The most distinctive residue at this site is the target's R128, a positive charge at the start of a strand whose neighbors are mostly nonpolar. The target is an SDR-family protein from Alphaproteobacteria, a family of enzymes that typically use a nicotinamide cofactor. The strand runs on through I129, I130, Q131, I132 and S133. On one side lies a helix with H17, L18 and L21, and on the other a helix with L146, A150 and L154.

Target sequence: MSNHWFLTGASSGIGRHLAELILAAGDDLTATARKPESLDDLAAKYPSQLRVEALDVTVKDDIAAVVARAQARRPVDILVNNAGGGVIGATEEMSDAEVEGQIALNLMAPIHITRAFVPAMRLRGSGRIIQISSASGQGSLPTSSLYHVAKWGLEASANASARSLNPSTCS

The binder is an 84-residue minibinder. At the start, its first strand (residues 2 to 10) lay along the target strand, its first helix covered H17 and L18, and its E16 formed a salt bridge with R128.

Starting binder sequence: DIFVTIYVFLNASLEEAALFIQASKNYFSEYLEEDFGMSEEEIEELFDEVLDEFEDAYEEAKENGDGTFPFIVILRVENDVDDN

The two are predicted to dock like this:
């Protein structure tokens, strides 16, 4: 049986490659991008499988409508929070705005999107959440800081979704 | 140079994790070849090891029957480039 994936940040990077693999496998995909036209080629190739949503994941008020449309099309089986990796510790000269942007994109957006899916996943008693974080850079990159951020994000996501992934209603 | 990727999965199936790791490999292969001098075979081994670690953790979680399966792995590649 095919799955329905919801994937943020689908226009480039790991997200783009994942979108291509999902669609080639015959699954349905709701893909978000800040610039939805960046996915026009995939939408033309997979018009019945792919729905593209314009979404800036840092704009909290837009998340609920996008999630509702995806769920109305077909219940989402897998949420992928594909927040972009920040370069943490590779530059000491990040402005306050750059730091706030990294927090909004890499931490707050995954939390808000996960919370938007939890009610439906709890009612269905099913759903999977995948979160990715990556960075690359010079030889002084602090690996322990990246691990700590990833662990904090996992705990926040687990609090939001853990009970929806362990239902007792089917017994 | 140092390359770091952190994978965070919550309750992913083996198939879901394998797709994501493959997508990550597809995305990073050119960078690892160009900047770290890795062969295609070395890159495949690297990401196969990540998937193997996931599979081992998945099987342990399944045996324990917990119903919650977080998985975090840090993939780190270094090269020591000496400029003369």
């Amino acid at each position: 049986m095919s799955n329905h994936w919801f994937l943020t940040g689908a226009s480039s990077g790991i997200g783009r490659h994942l979108a291509e693999l999902i669609l080639a496998a015959g699954d349905d995909l709701t893909a978000t991008a800040r610039k939805p036209e960046s996915l026009d080629d995939l939408a033309a190739k997979y018009p019945s499988q792919l729905r593209v949503e314009a979404l800036d994941v840092t704009v909290k008020d837009d998340i609920a409508a996008v999630v509702a449309r995806a769920q109305a099309r077909r219940p989402v089986d897998i949420l992928v929070n594909n927040a972009g990796g920040g370069v943490i510790g590779a530059t000491e000269e990040m402005s306050d705005a750059e730091v706030e942007g990294q927090i909004a994109l890499n931490l707050m957006a995954p939390i808000h999107i996960t919370r938007a899916f939890v009610p439906a996943m709890r009612l269905r008693g099913s759903g999977r959440i995948i979160q990715i974080s990556s960075a690359s850079g010079q030889g002084s990159l602090p690996t322990s800081s990246l691990y700590h951020v990833a662990k904090w994000g996992l705990e926040a996501s687990a609090n939001a979704s853990a009970r929806s992934l362990n239902p007792s209603t089917c017994s | 140079d140092i390359f770091v990727t952190i994978y965070v999965f919550l309750n992913a199936s083996l198939e879901e994790a394998a797709l994501f790791i493959q997508a990550s490999k597809n995305y990073f292969s050119e960078y690892l070849e160009e900047d770290f001098g890795m062969s295609e075979e070395e890159i495949e081994e690297l990401f196969d090891e990540v998937l193997d670690e996931f599979e081992d953790a998945y099987e342990e979680a399944k045996e324990n029957g917990d119903g919650t399966f977080p998985f975090i792995v840090i993939l780190r590649v270094e090269n020591d480039v000496d400029d003369n």

Every structure and every binding result here was computed from models of the two proteins together, not measured, so whether any of these designs really binds is unknown. Each step changed the best design so far, called the template.

## Step 1: positions 2 and 6

The mutations were I to V at position 2 and I to T at position 6, both on the binder's first strand. I2 only grazed the target's G137, Q138 and G139, while I6 sat against L146 and A150. Affinity of the binder for the target following the two mutations, with the starting design as reference, was predicted to increase, so the pair was carried forward. V2 gained a backbone-to-backbone hydrogen bond with G137, and T6 gained one with S133 while keeping L146. The extra strand pairing may explain the gain, though the whole pose also shifted.

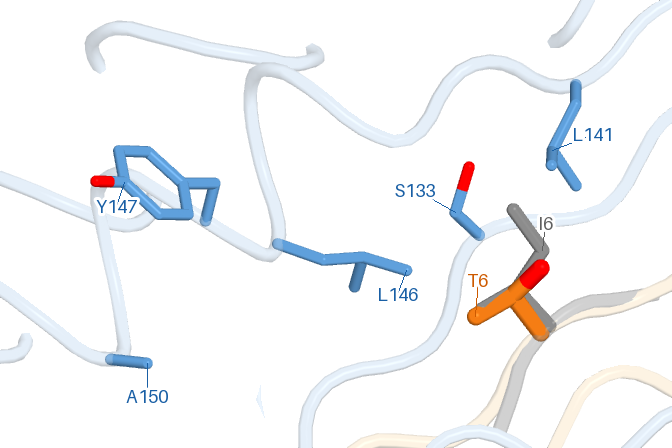
Position 6 after I to T, with the old side chain in gray, the new one in orange, and target residues including L146, A150 and S133 in blue. In every panel, a dashed line is a polar contact in that particular model; a bond that most other predictions lack is treated as absent in the text.

## Step 2: positions 24, 49, 50 and 75

Four mutations came together: S to T at position 24, E to L at 49, V to Y at 50 and L to H at 75. S24, on the first helix, lightly touched the target's I14; the other three residues had no steady contact. Following these mutations, this binder was predicted to bind the target much less tightly, and the template stayed as it was. The model gave no dependable placement for the new side chains, so the contacts cannot explain the drop.

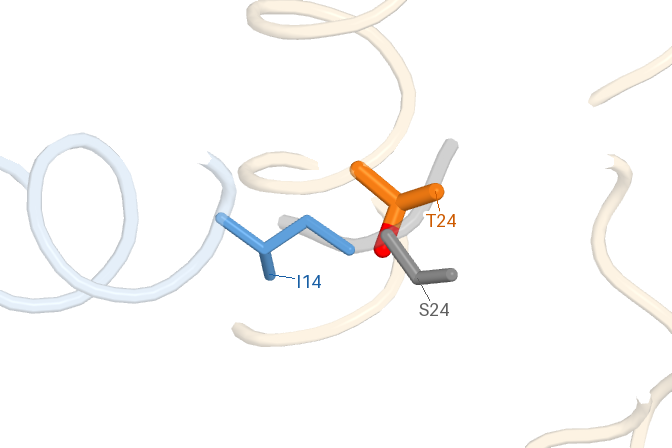
S to T at position 24, with the target's I14.

## Step 3: positions 5, 16, 20 and 33

The mutations were T to V at position 5, E to D at 16, F to L at 20 and E to L at 33. T5 made a side-chain hydrogen bond to the backbone of S133 and touched S134. E16 held its salt bridge with R128 and lay against W5 and I78. F20 covered I14, L18, I130 and I132, and E33 touched nothing steadily. With all four in place, predicted binding rose, and they joined the template. D16 kept the salt bridge, V5 kept S134 but lost the hydrogen bond, and L20 kept only I132. An acid of either length evidently can pair with R128, but the gain cannot be assigned to any one mutation.

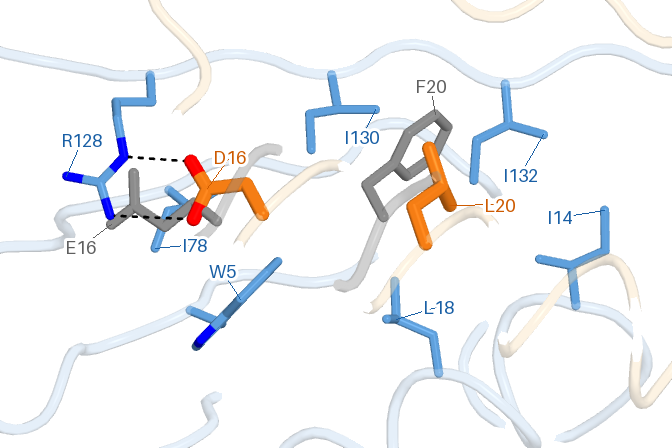
E to D at position 16 and F to L at position 20, with target residues including R128, W5 and I132.

## Step 4: positions 11 and 69

N to F at position 11 and F to G at position 69 were tried together, both in binder loops. The N11 side chain formed a hydrogen bond to the backbone of the target's G127, while F69 had no steady contact. What was modeled in this case appeared to impair binding to the target, and the template was kept. F11 moved onto L154, G69 made a backbone hydrogen bond to Y147, and L10 lost L154. A likely cost is the polar contact at G127, which phenylalanine's nonpolar side chain cannot replace.

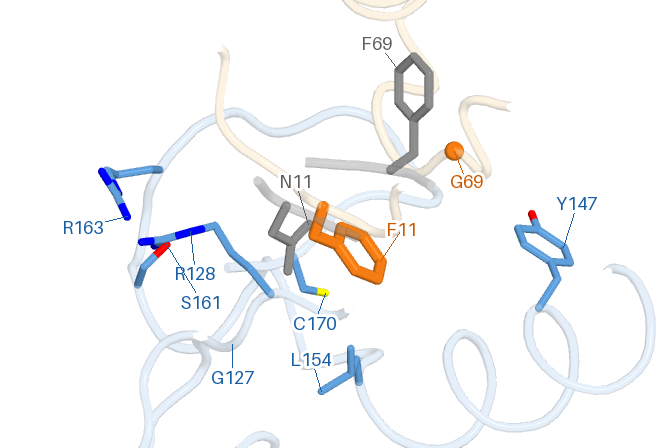
N to F at position 11 and F to G at position 69, with target residues including G127, L154 and Y147.

## Step 5: positions 9, 28, 66 and 69

This step combined F to I at position 9, F to D at 28, D to T at 66 and F to Y at 69. F9, on the first strand, lay against I130, and F28, on the first helix, against I14. Positions 66 and 69 had no steady contact. Computed for these four mutations against the template, the outcome was strongly negative for binding, and none was kept. I9 still reached I130, but D28 left I14 uncovered. Putting a charge where a nonpolar ring had met isoleucine probably hurt, although the other changes may have contributed.

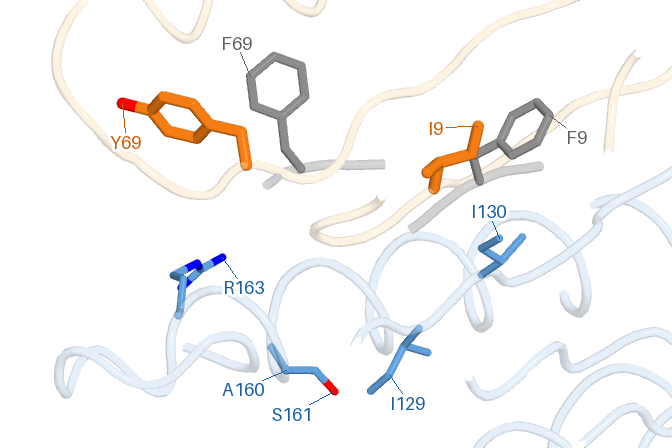
F to I at position 9 and F to Y at position 69, with target residues including I130 and R163.

## Step 6: positions 12, 26, 53 and 57

The mutations were A to G at position 12, N to Y at 26, E to R at 53 and A to P at 57. A12 brushed R128 from a loop, and N26 lay on H17 from the first helix. E53 and A57, on the second helix, were clear of the target. Applied to the template, this set was predicted to disfavor binding strongly, and it was dropped. Y26 kept H17 and even added L21, so the interface contacts do not account for the loss. Proline often disrupts helices, which makes position 57 one possible source.

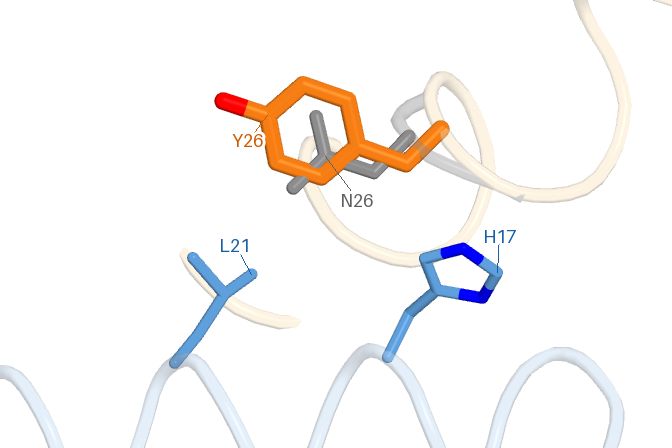
N to Y at position 26, with the target's H17 and L21.

## Step 7: positions 11, 13, 66 and 84

N to E at position 11, S to N at 13, D to L at 66 and N to L at 84 went in together. N11 again supplied the side-chain hydrogen bond to G127's backbone, and S13 grazed R128. The other two made no steady contact. Predicted affinity of the binder for the target, with the template as reference, decreased sharply, and the template stood. E11 only skimmed G127, R128 and I129, while N13 settled on R128 and L10 lost L154. Losing the hydrogen bond at G127 may have mattered more than placing an acid near the arginine.

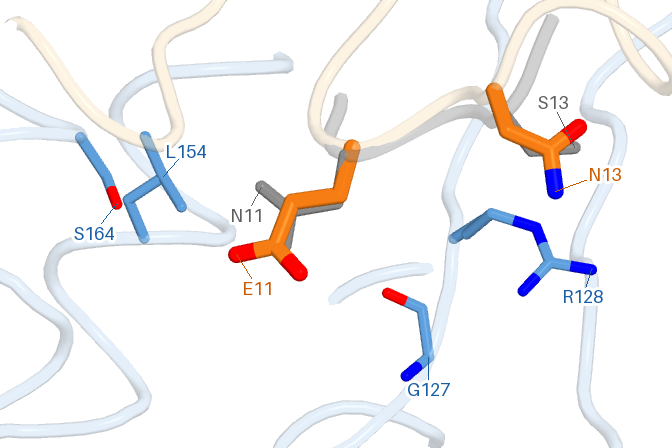
N to E at position 11 and S to N at position 13, with target residues including G127 and R128.

## Step 8: positions 8, 11, 20 and 23

The mutations were V to R at position 8, N to F at 11, L to K at 20 and A to E at 23. V8 paired backbone to backbone with Q131 and touched L146. N11 bonded to G127's backbone, L20 sat on I132, and A23 sat on H17 and L18. Following these mutations, this binder was predicted to bind the target far less tightly, and the template was unchanged. No reliable pose emerged. Three of the changes put charges where small or nonpolar side chains had met a largely nonpolar surface, a plausible reason for the failure.

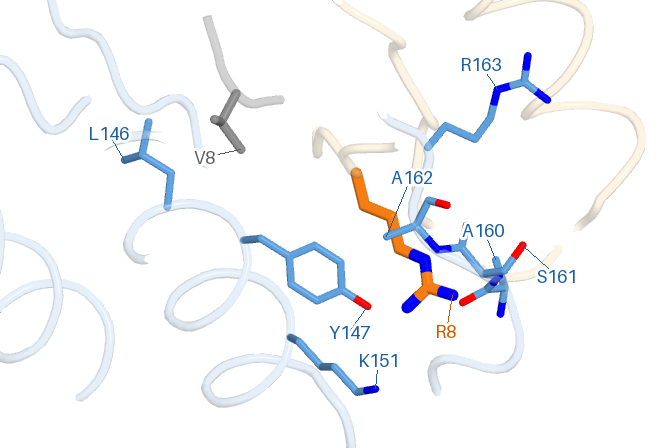
V to R at position 8, laid onto the earlier design's pose, with target residues including L146 and Y147.

## Step 9: positions 11, 16, 53 and 74

Here the set was N to I at position 11, D to K at 16, E to D at 53 and I to F at 74. N11 had its hydrogen bond to G127's backbone, and D16 had its salt bridge with R128 plus contacts to W5 and I78. E53 and I74 touched nothing steadily. With these mutations in place, predicted binding fell steeply, and they were discarded. The new side chains had no trustworthy placement. Lysine beside R128 would set two positive charges against each other, a probable contributor.

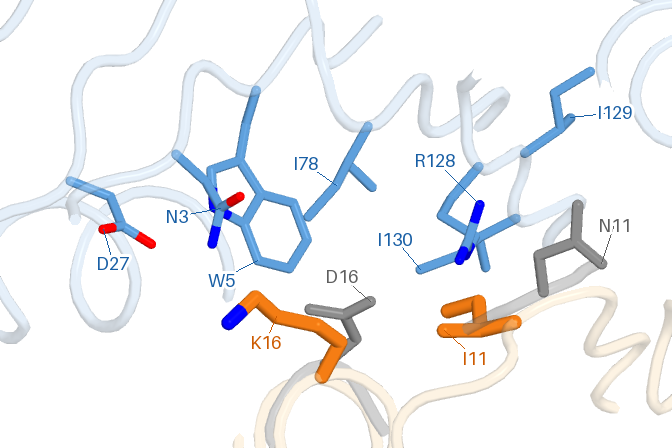
D to K at position 16 and N to I at position 11, with target residues including R128, W5 and I78.

## Step 10: positions 10, 11, 23 and 72

The four mutations were L to Y at position 10, N to H at 11, A to Q at 23 and I to Q at 72. L10 paired with I129 through the backbone and lay against A150 and L154. N11 bonded to G127's backbone, A23 covered H17 and L18, and I72 touched T143 and Y147. What was modeled appeared to impair binding to the target, so the template remained. The binder took up a different pose, with Y10 now paired with G127 and touching M121. H11 met G125, Q23 lost its contacts, and Q72 kept only Y147. The larger, more polar tyrosine may not have fitted leucine's place.

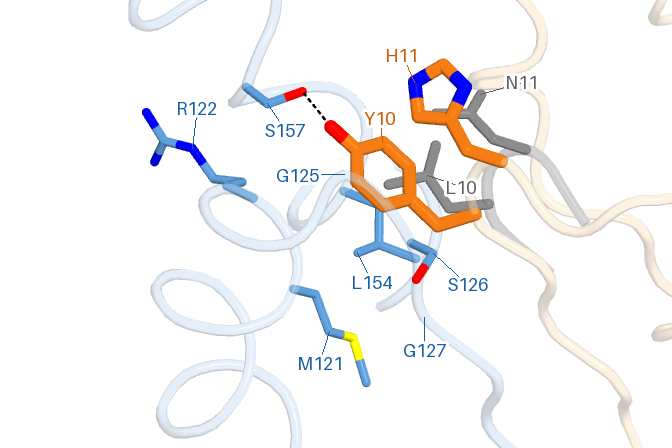
L to Y at position 10 and N to H at position 11, with the old binder laid onto the new pose and target residues including M121, G127 and L154.

## Step 11: positions 12 and 13

Only two neighboring loop mutations were made: A to E at position 12 and S to R at position 13. Both old residues just grazed R128. Computed against the template, the outcome was strongly negative for binding, and neither was kept. There was no dependable pose to inspect. An arginine at 13 might repel R128, but a glutamate at 12 could have attracted it, so charge alone does not settle the matter.

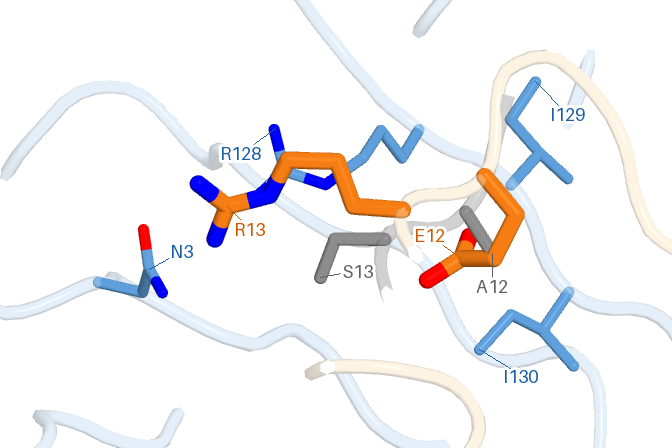
A to E at position 12 and S to R at position 13, with target residues including R128 and I130.

## Step 12: positions 4 and 26

The mutations were V to I at position 4 and N to Q at position 26. V4 paired backbone to backbone with the target's A135, and N26 lay on H17. Applied to the template, the pair was predicted to favor binding, and both were carried forward. I4 kept its pairing, while Q26 stayed on H17 and added a hydrogen bond to it. That bond, within reach of the longer side chain, is a likely source of the gain, but V to I was never separated from it. I72 lost T143 and Y147, so those contacts seem dispensable.

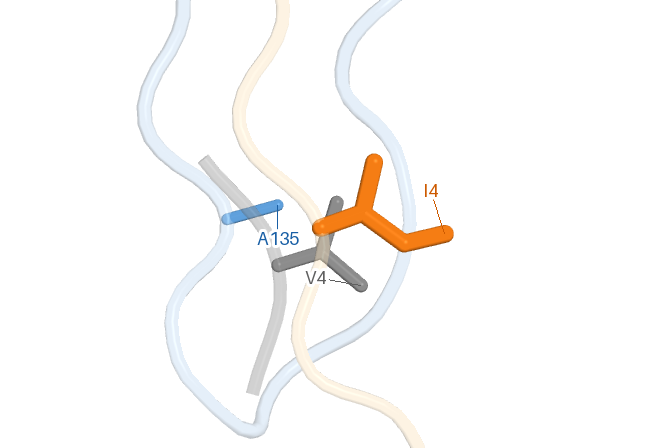
V to I at position 4, with the target's A135.

## Step 13: positions 10 and 22

L to N at position 10 came with Q to T at position 22. L10 now lay against I129, V149, A150 and G153 as well as pairing with I129's backbone, and Q22 sat on L21. Predicted affinity for the target, with the template as reference, decreased greatly, and the template held. T22 stayed on L21. N10 kept the backbone pairing and formed a side-chain hydrogen bond to A158's backbone, but lost V149, A150 and G153. A polar side chain probably suits that nonpolar pocket poorly.

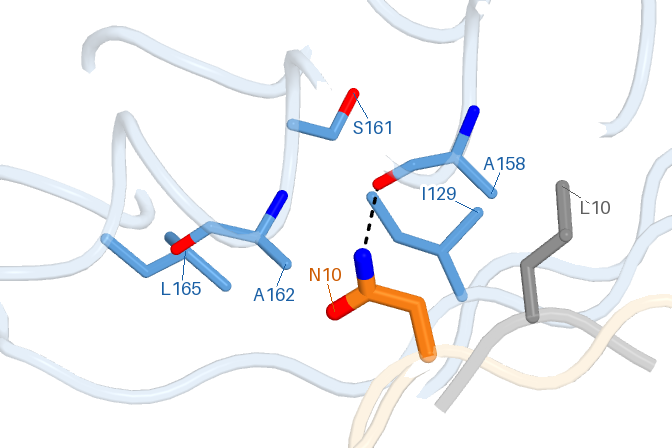
L to N at position 10, with the old binder laid onto the new pose and target residues including I129, A158 and A162.

## Step 14: positions 3, 9, 10 and 20

This set was F to Y at position 3, F to W at 9, L to F at 10 and L to M at 20. F3 brushed S136, F9 sat on I130, L10 filled the space by V149, A150 and G153, and L20 covered I130 and I132. Following these mutations, this binder was predicted to bind the target much less tightly, and all four were dropped. No firm pose resulted. All the new side chains are still largely nonpolar, so excess bulk at 9 and 10 is a reasonable suspicion, not a finding.

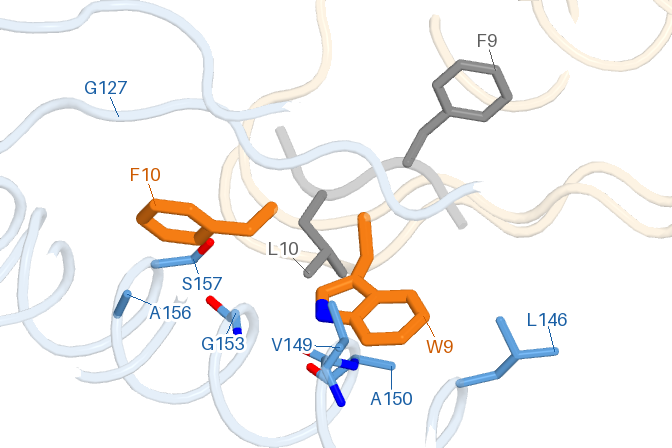
L to F at position 10 and F to W at position 9, laid onto the earlier design's pose, with target residues including V149, A150 and G153.

## Step 15: positions 12, 13, 26 and 28

The mutations were A to W at position 12, S to Q at 13, Q to S at 26 and F to L at 28. A12 and S13 grazed R128, Q26 held its hydrogen bond to H17, and F28 lay on I14. With these mutations in place, predicted binding fell heavily, and the template was retained. W12 still only grazed R128 and Q13 rested on it. S26 touched H17 without the hydrogen bond, and L28 lost I14. Shorter side chains at 26 and 28 may have given up reach, though four changes are entangled.

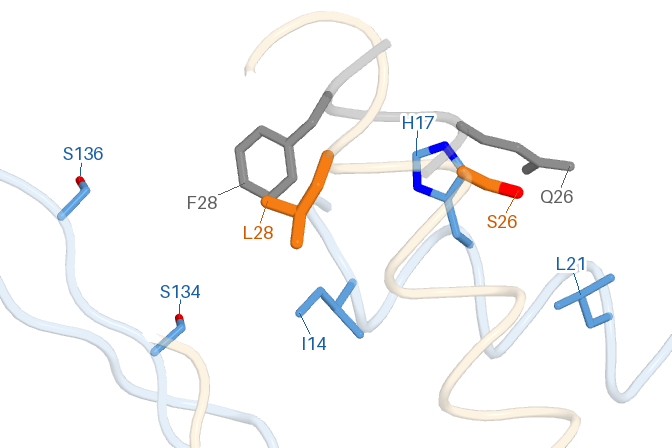
Q to S at position 26 and F to L at position 28, with target residues including H17 and I14.

## Step 16: positions 70 and 80

P to T at position 70 was paired with D to N at position 80. P70, on the second strand, lay against L154; D80, in a loop, had no steady contact. What was modeled appeared to impair binding to the target severely, and neither mutation was kept. T70 no longer touched L154, and T6 and V8 lost L146. The more polar threonine may suit L154 less well, and position 70 is the likelier culprit, since 80 was away from the interface.

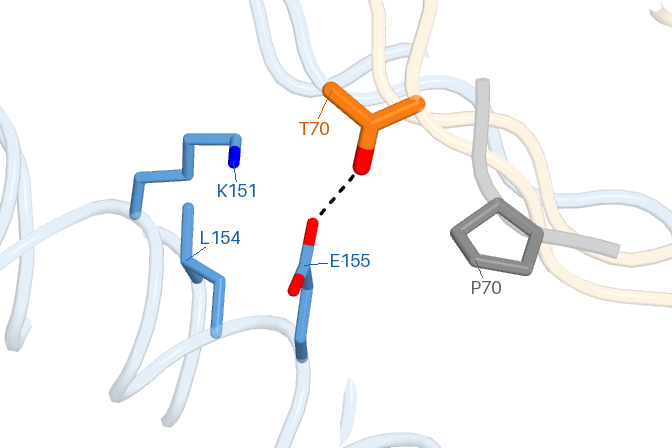
P to T at position 70, with target residues including L154 and K151.

## Step 17: positions 10, 26, 28 and 31

The mutations were L to T at position 10, Q to N at 26, F to Y at 28 and Y to S at 31. L10 sat by V149, A150 and G153, Q26 was bonded to H17, F28 lay on I14, and Y31 brushed S136. Computed against the template, the outcome was negative for binding, and the template stayed. T10 kept its backbone pairing but lost that nonpolar group, N26 lost the hydrogen bond, and S31 lost S136. Y28 still covered I14. Threonine's smaller, more polar side chain probably filled the space at 10 less well.

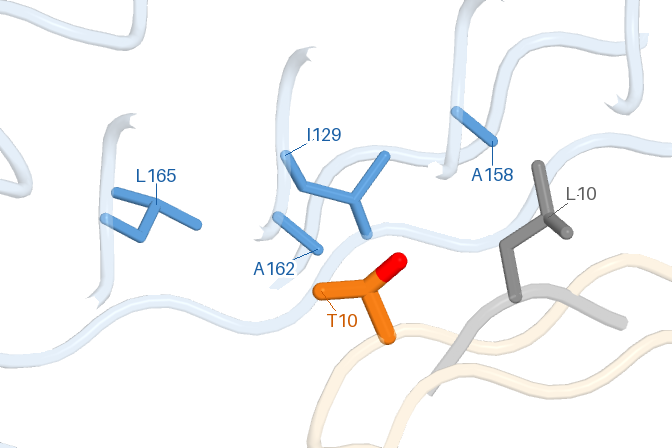
L to T at position 10, with the old binder laid onto the new pose and target residues including I129 and A162.

## Step 18: positions 10 and 26

L to T at position 10 and Q to N at position 26 were tested without the other two changes. The old contacts were the same: L10 with I129, V149, A150 and G153, and Q26 with H17. Applied to the template, the pair was predicted to disfavor binding, and it was not adopted. T10 retained only its backbone pairing with I129, and N26 touched H17 without a hydrogen bond. These two changes were therefore enough for a predicted loss, plausibly through lost nonpolar contact at 10, lost bonding at 26, or both.

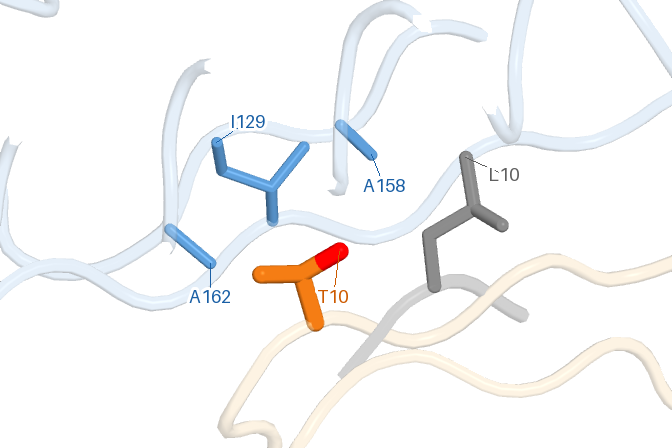
L to T at position 10, with the old binder laid onto the new pose and target residues including I129 and A158.

## What this target wants from a binder

The best design was the template left by step 12, with a large predicted improvement over the start.

Final binder sequence: DVFIVTYVFLNASLEDAALLIQASKQYFSEYLLEDFGMSEEEIEELFDEVLDEFEDAYEEAKENGDGTFPFIVILRVENDVDDN

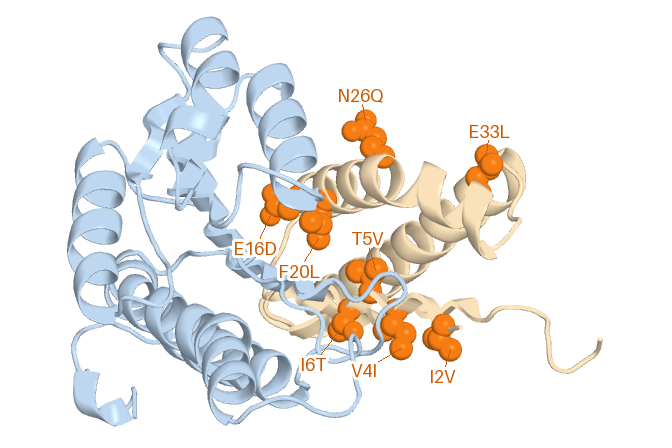
The whole final complex, with the target in pale blue, the binder in pale orange, and side chains that differ from the start as orange spheres.

The predictions favor a first strand that pairs with the target from I129 to A135. Position 10 carries much of that edge and wants leucine: tyrosine, asparagine, phenylalanine and threonine all came out worse, always alongside other changes. Position 8 seems to want a small nonpolar residue, and position 9 a phenylalanine on I130.

On the first helix, position 16 wants an acid for R128, and lysine there is best avoided. Position 23 should stay small and nonpolar against H17 and L18. Position 26 appears best as glutamine, which can bond to H17, and position 28 wants an aromatic ring on I14. Position 20 favors leucine over lysine or methionine, again with the evidence mixed.

At the edges, keep asparagine at 11, whose polar side chain reached G127's backbone and, in the final model, S157. Keep proline at 70 against L154. Leave A12 and S13 alone, since every set that changed them did much worse, for reasons the contacts do not reveal. Above all, avoid placing charge or extra polarity against the nonpolar parts of the site.